The target is aspartyl-tRNA synthetase from Acetobacteraceae, possibly a single domain of it.

Target sequence: MPAPAPAEPPPPPIGPVTQLPLPRFASLRAEEVNLRAGPGTRYPIEWTYQRRDLPVQIVREFELWRRIKDMEGTEGWVHQSNLTGRRNLVVTGEERVLRRRPEESGAVVARLQPGVLGRIRLCATGETWCEVQVGEHRGWLRRGDFFGAMPGEEVK

Starting nanobody, numbered sequentially along the chain rather than by an antibody scheme: QVQLAESGGGLVQAGGSLRLSCAASGRTFKLYFMGWFRQAPGKERDFVAGINWGDGGFYYADSVKGRFTITRDNYKNTLYLQMDSLKPEDTAVYYCKGTVLSPFGFMSKEVWGQGTLVTVSS

Folding the sequences together gives this model.
């Protein structure tokens, strides 16, 4: 018997290859990663990424290939070996303030330009602030200040 | 998408001159390299001249040094190739190539134009 349609949006898709949620964040594992028009080496390269550790969203899976979406909205296919589960961030928009405490009044640790990469140390479920590491600096950033975590997502 | 459009090709007598243009257009991008390549019938595509935005350098193949001059117009994102003292062996389809970066420099791609034919008659 078919189930009735839910009153709210359907749950997020699950990756058919990995059984992991889609979309989900991952990071680039290599210095150079070819972004292809399709899931295979026979498809033309549209771009080549030049930044290890760059966060990307995996939005589809097919065999050994993953369709990813980056901070600028560019989508394409990469081989799964070019991805790692490590959780990183990239600062977005404008200059952002890394703070010593998870509050607007927290002392300034550093000022971060858009495009700067860092590591996510912790995002608690539903919290606005995440603890991060950028270079030698550890502190707190708002989820809205970076690309690298889903809204409300717990990152440990 | 970034597109390159060549113009200025044609038929010219040996010893004559032509000026090729390559205009870059499209979404937000940074130019890293632009240059000219040529392919004569039955031959491989050979480098002619180019500009590297990173170091500001101008580069020429030995076969064209002293005869060809590459310049740029940053307002129009346009590369020019002034070809003087043309020889029949300069006959080829001339292609513009660009290497562009995404706005944050995280991605690069190579883009080619459609080509413009230069014929040098004796």
């Amino acid at each position: 018997m078919p189930a009735p349609a839910p009153a709210e949006p359907p749950p997020p898709p699950i990756g058919p290859v990995t059984q992991l949620p889609l979309p989900r964040f991952a990071s680039l594992r290599a210095e150079e990663v070819n972004l292809r028009a399709g899931p295979g080496t026979r498809y033309p390269i549209e771009w080549t990424y030049q930044r290890r550790d760059l966060p990307v969203q995996i939005v589809r899976e097919f065999e050994l290939w993953r369709r990813i979406k980056d901070m600028e909205g560019t989508e394409g296919w990469v081989h799964q070996s070019n991805l790692t589960g490590r959780r990183n961030l990239v600062v977005t928009g404008e200059e952002r303030v890394l703070r010593r405490r998870p509050e607007e009044s927290g002392a300034v640790v550093a000022r971060l330009q858009p495009g700067v990469l860092g590591r996510i140390r912790l995002c608690a479920t539903g919290e606005t602030w995440c603890e991060v590491q950028v270079g030698e600096h550890r502190g707190w950033l708002r989820r809205g200040d970076f690309f690298g975590a889903m809204p409300g997502e717990e990152v440990k | 998408q970034v597109q390159l459009a060549e113009s200025g090709g044609g038929l010219v007598q040996a010893g004559g001159s032509l000026r090729l243009s390559c205009a870059a257009s499209g979404r937000t991008f940074k130019l890293y390299f632009m240059g000219w390549f040529r392919q004569a019938p039955g031959k491989e595509r050979d480098f002619v001249a180019g500009i590297n935005w990173g170091d500001g350098g101008f580069y020429y193949a030995d076969s064209v040094k002293g005869r060809f001059t590459i310049t740029r117009d940053n307002y129009k994102n346009t590369l020019y190739l002034q070809m003087d003292s043309l020889k029949p062996e300069d006959t080829a389809v001339y292609y513009c190539k660009g290497t562009v970066l995404s706005p944050f420099g995280f991605m690069s791609k190579e883009v080619w134009g459609q080509g413009t034919l230069v014929t040098v008659s004796s």

All structures and outcomes described here are model predictions, and none has been checked by experiment.

The first mutant is F104T, in the binder's CDR3, where the parent's phenylalanine rests against target residues M71, E72, P114 and G115. Computed binding goes down. Threonine reaches only E72, and the binder's F106 also loses contact with target L117. A short, branched side chain probably cannot span this patch as the broad ring does.

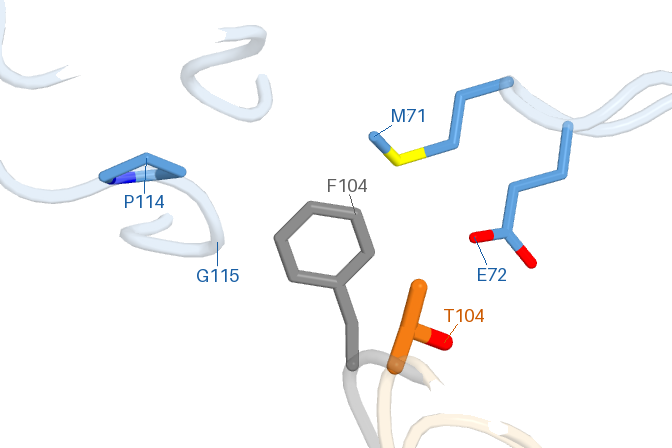
F104T near target M71, E72, P114 and G115, with the old side chain in gray, the new one in orange and target residues in blue. Here and below, any dashes link polar atoms that lie close in one sampled model; the text follows the consensus of the predictions, so the two can differ.

F106L changes a CDR3 residue whose side chain lies against target R51, L54, M71, V90, G115 and L117, and whose backbone hydrogen-bonds to that of target Q50. The mutant comes out far behind in the prediction. It has no reliable bound pose, so new contacts cannot be assigned. Leucine is hydrophobic too, but may be too short to fill this largely nonpolar pocket.

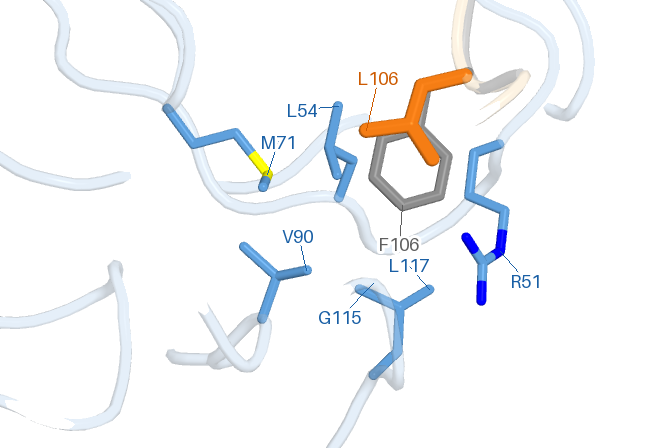
F106L with target R51, L54, M71, V90, G115 and L117.

F106M replaces the same pocket-filling ring with a flexible, sulfur-containing chain. The modelled interface deteriorates sharply, and again the binder cannot be placed with confidence. Hydrophobicity alone seems insufficient here, which suggests that the size and flat shape of phenylalanine matter.

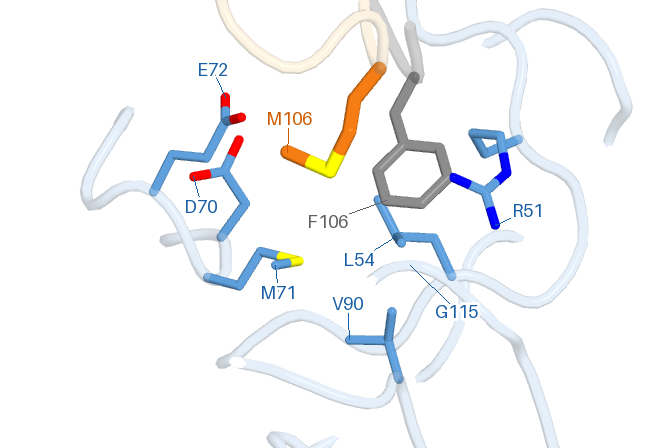
F106M with target R51, L54, D70, M71, E72, V90 and G115.

In F106Q, a polar amide takes the place of the ring among target L54, M71, V90 and their neighbors. This is computed to be highly unfavorable, and no dependable pose emerges. Glutamine likely gives up nonpolar contact while bringing a group that is costly to bury without hydrogen-bond partners.

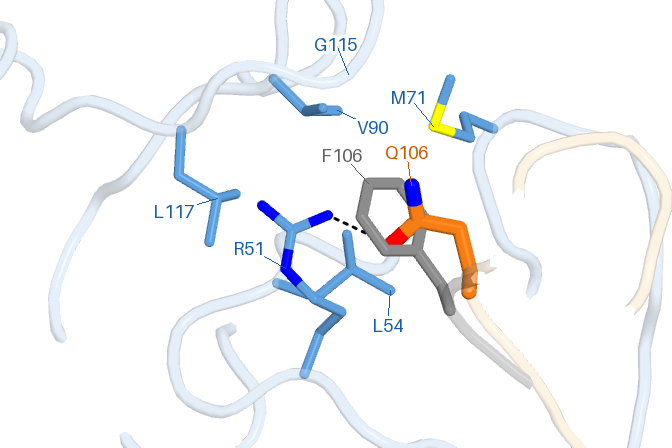
F106Q with target R51, L54, M71, V90, G115 and L117.

S102H alters a small CDR3 residue that sits against target W47. Computed binding goes down steeply. The model settles on no convincing complex, so the cause is uncertain, but an imidazole ring may need more room than the serine position offers.

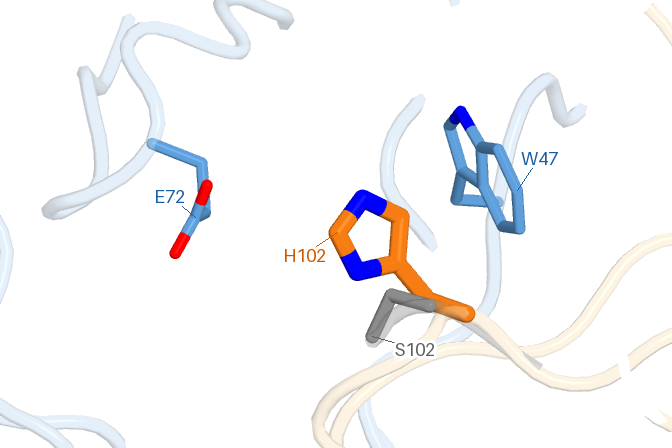
S102H with target W47 and E72.

S102Y puts a larger aromatic ring at the same serine beside target W47. This mutant falls far behind the parent in the prediction, and its placement is unreliable. Tyrosine could in principle stack on tryptophan, but crowding or a distorted CDR3 may prevent that here.

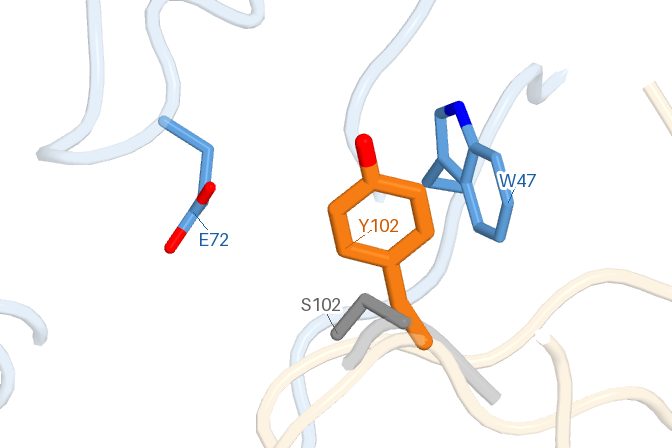
S102Y with target W47 and E72.

F104N exchanges the ring that covers target M71, E72, P114 and G115 for a small amide. The modelled interface deteriorates. Asparagine hydrogen-bonds to E72 but leaves the rest of the patch, and the binder's F106 again parts from target L117. As with threonine, a small polar residue appears to be poor compensation for the lost ring surface.

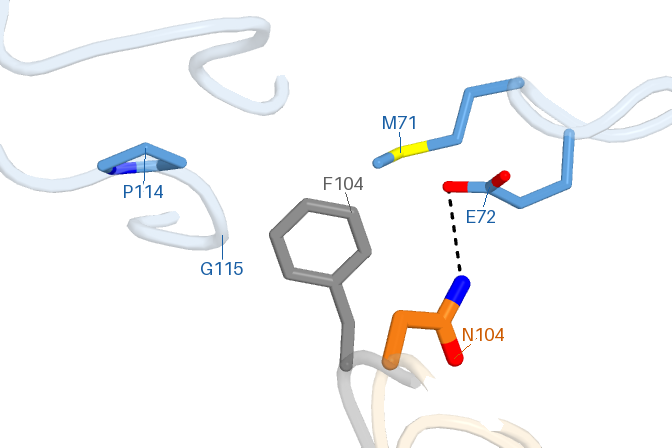
F104N with target M71, E72, P114 and G115.

K109L removes the charge from a CDR3 residue that leans on target W47. The mutation is computed to be unfavorable. Leucine still touches W47, and the backbone of the binder's F104 even gains a hydrogen bond to target E72, so the contacts do not explain the decline. Lysine's positive charge may be useful near the indole ring or the acidic target residue E46.

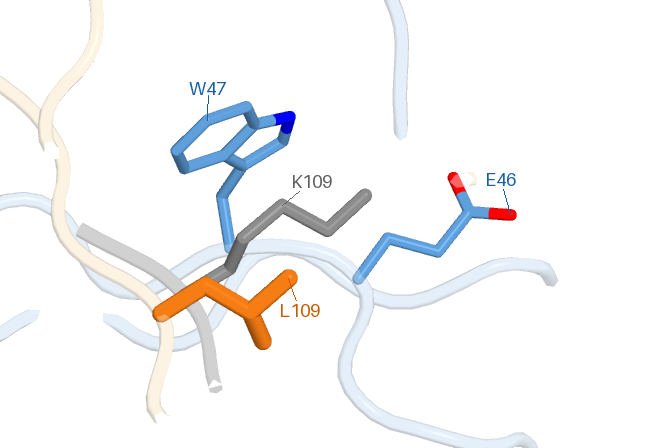
K109L with target E46 and W47.

P103F replaces a CDR3 proline that only grazes target E72. Computed binding is essentially unchanged, and the parent is retained. The backbone at position 103 now hydrogen-bonds to E72, but the ring finds no target surface to lie on. The new bond may be offset by the loss of proline's rigidity.

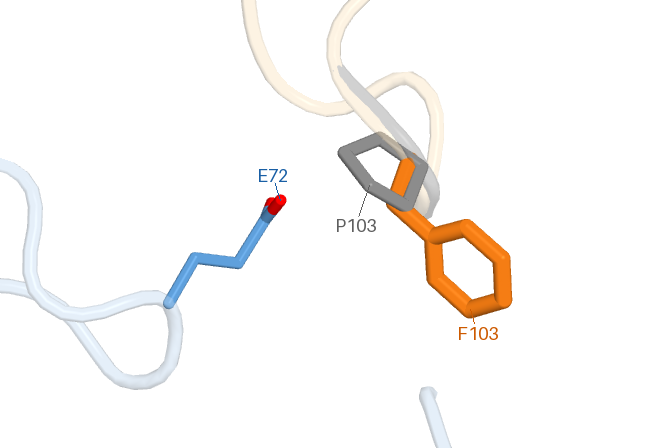
P103F with target E72.

M107K+S108L changes adjacent CDR3 residues. The methionine contacts target W47, Y49 and T74, while the serine hydrogen-bonds to target Q50 and pairs its backbone with that of target T48. The double mutant comes out ahead in the prediction and becomes the parent.

K107 keeps methionine's contacts, adds salt bridges to target D70 and E72, and hydrogen-bonds to T74. L108 preserves the backbone pairing and rests against Q50 in place of the hydrogen bond. The binder's S102 and the backbone of F104 also gain hydrogen bonds to E72. Lysine plausibly suits this site because its hydrocarbon stem can lie along the aromatic residues while its charged tip reaches the acidic ones. Neither mutation is tested alone, however, so the gain belongs to the pair.

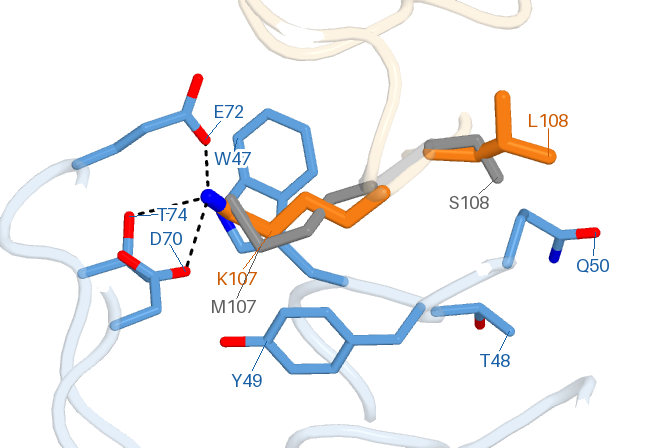
M107K+S108L with target W47, T48, Y49, Q50, D70, E72 and T74.

S102W is made in this new parent, where the serine both touches target W47 and hydrogen-bonds to target E72. Computed binding goes down. Tryptophan stays against W47 but loses the hydrogen bond. The binder's F104 also loses its packing and backbone bond with E72, and K107 no longer packs against target T74. The bulky indole probably displaces neighboring parts of the loop.

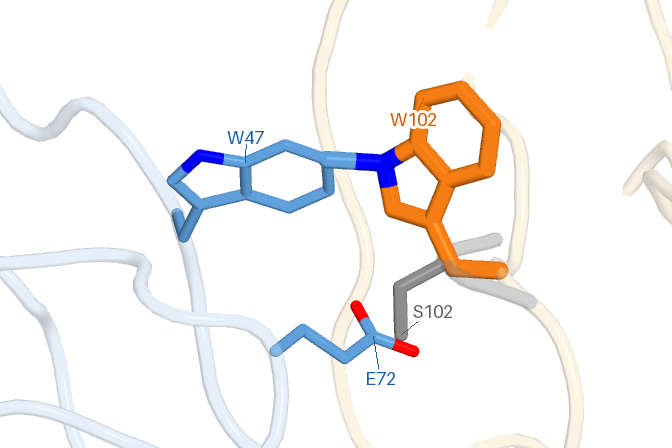
S102W with target W47 and E72.

L108I substitutes an isomer for the leucine that lies on target Q50 and bonds through its backbone to target T48. The prediction barely distinguishes the two, and leucine stays. Isoleucine makes the same contacts, suggesting that the exact branching of this side chain matters little.

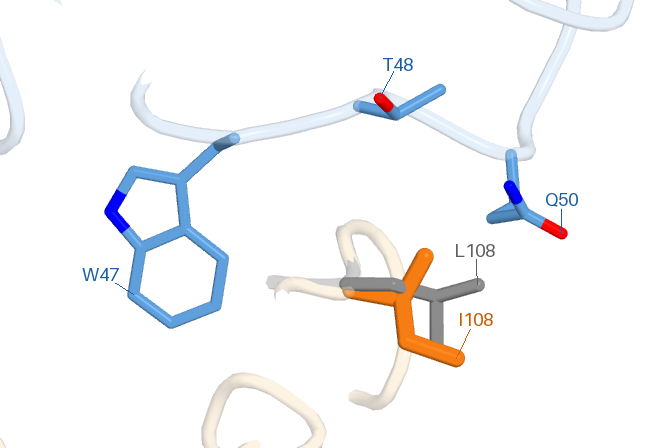
L108I with target W47, T48 and Q50.

L101W enlarges a CDR3 residue that only brushes target W47. The modelled interface improves, and this mutant is carried forward as the parent. Tryptophan settles against target Q50, which the binder's L108 also touches. The position probably has room to spare, allowing the large, flat indole to add contact at the edge of the interface.

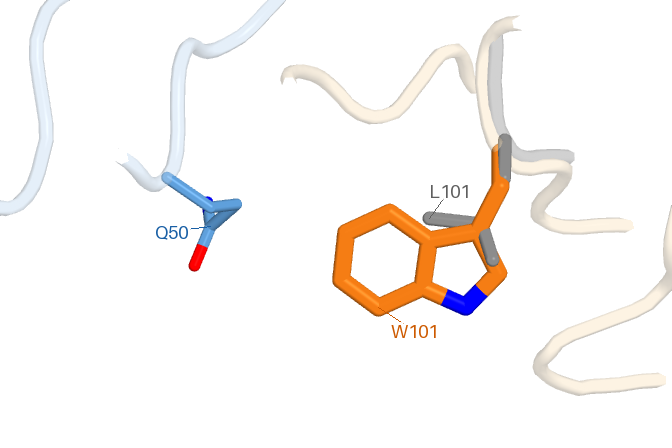
L101W with target Q50.

S102R introduces a long, positively charged side chain where serine contacts target W47 and hydrogen-bonds to target E72. It is computed to be strongly unfavorable. Arginine keeps the W47 contact and forms a salt bridge with E72, but the binder's W101 leaves target Q50, and F104 loses both its contact with target M71 and its backbone bond to E72. As with the other large residues tried here, the likely problem is fitting the side chain without disturbing the loop, a cost the charge pairing does not repay.

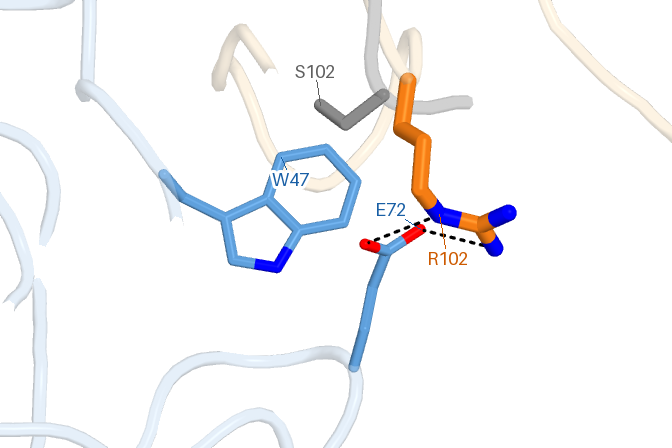
S102R with target W47 and E72.

F106R+L108Y changes both residues that bond backbone to backbone with the target. In this parent, F106 occupies the pocket of target R51, L54, M71, V90 and G115, and L108 lies on target Q50. The mutant comes out behind in the prediction.

Both backbone bonds survive. R106 still touches R51 and L54 and hydrogen-bonds to the G115 backbone, but it gives up M71 and V90 and places its positive charge near that of R51. Y108 packs against target T48 and Q50. Elsewhere in the binder, W101 leaves Q50, and hydrogen bonds from the F104 backbone to target E72 and from K107 to target T74 disappear. Charge repulsion and a poorly filled pocket are plausible causes, although the tyrosine's share cannot be separated.

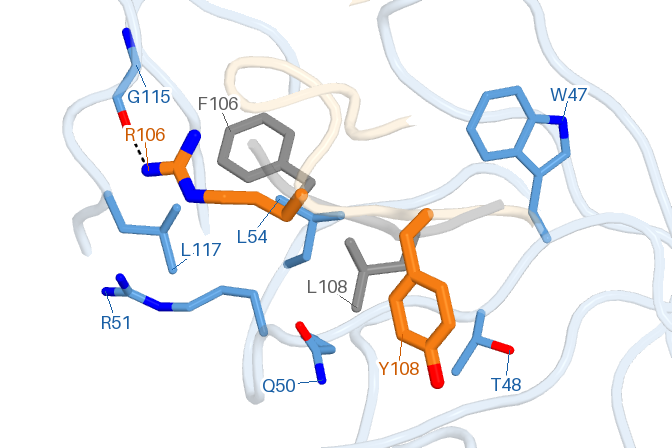
F106R+L108Y with target W47, T48, Q50, R51, L54, G115 and L117.

The best design overall carries L101W+M107K+S108L. It comes out far ahead of the starting nanobody in the prediction, and its interface is modelled with moderate confidence.

Final sequence: QVQLAESGGGLVQAGGSLRLSCAASGRTFKLYFMGWFRQAPGKERDFVAGINWGDGGFYYADSVKGRFTITRDNYKNTLYLQMDSLKPEDTAVYYCKGTVWSPFGFKLKEVWGQGTLVTVSS

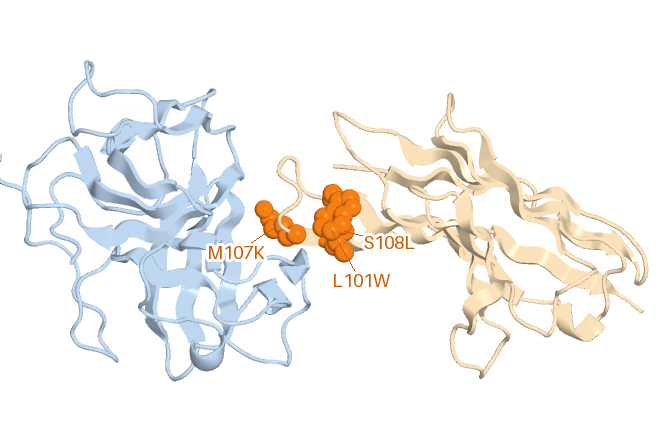
The whole final complex, with the target in pale blue, the binder in pale orange and the side chains that differ from the start as orange spheres.

For this target, the predictions favor a CDR3 that hydrogen-bonds to the backbone of target T48 and Q50 through binder positions 108 and 106, and that presents phenylalanine at 104 and 106. F106 fills the pocket around target L54, M71 and V90, while F104 covers target M71, E72, P114 and G115. They also favor lysine at 107, reaching past target W47 and Y49 to the acidic D70 and E72, in combination with leucine or isoleucine at 108. Tryptophan at 101 adds contact with target Q50, and lysine is preferred to leucine at 109, beside target W47. Position 102 does best as the small serine, whereas 103 accepts either proline or phenylalanine.

The changes to avoid, according to the models, are small polar residues at 104, aliphatic or polar replacements at 106, bulky side chains at 102, and probably positive charge next to target R51. A new hydrogen bond or salt bridge to target E72 is not enough in itself, and such a contact appears worthwhile only when the surrounding packing is preserved.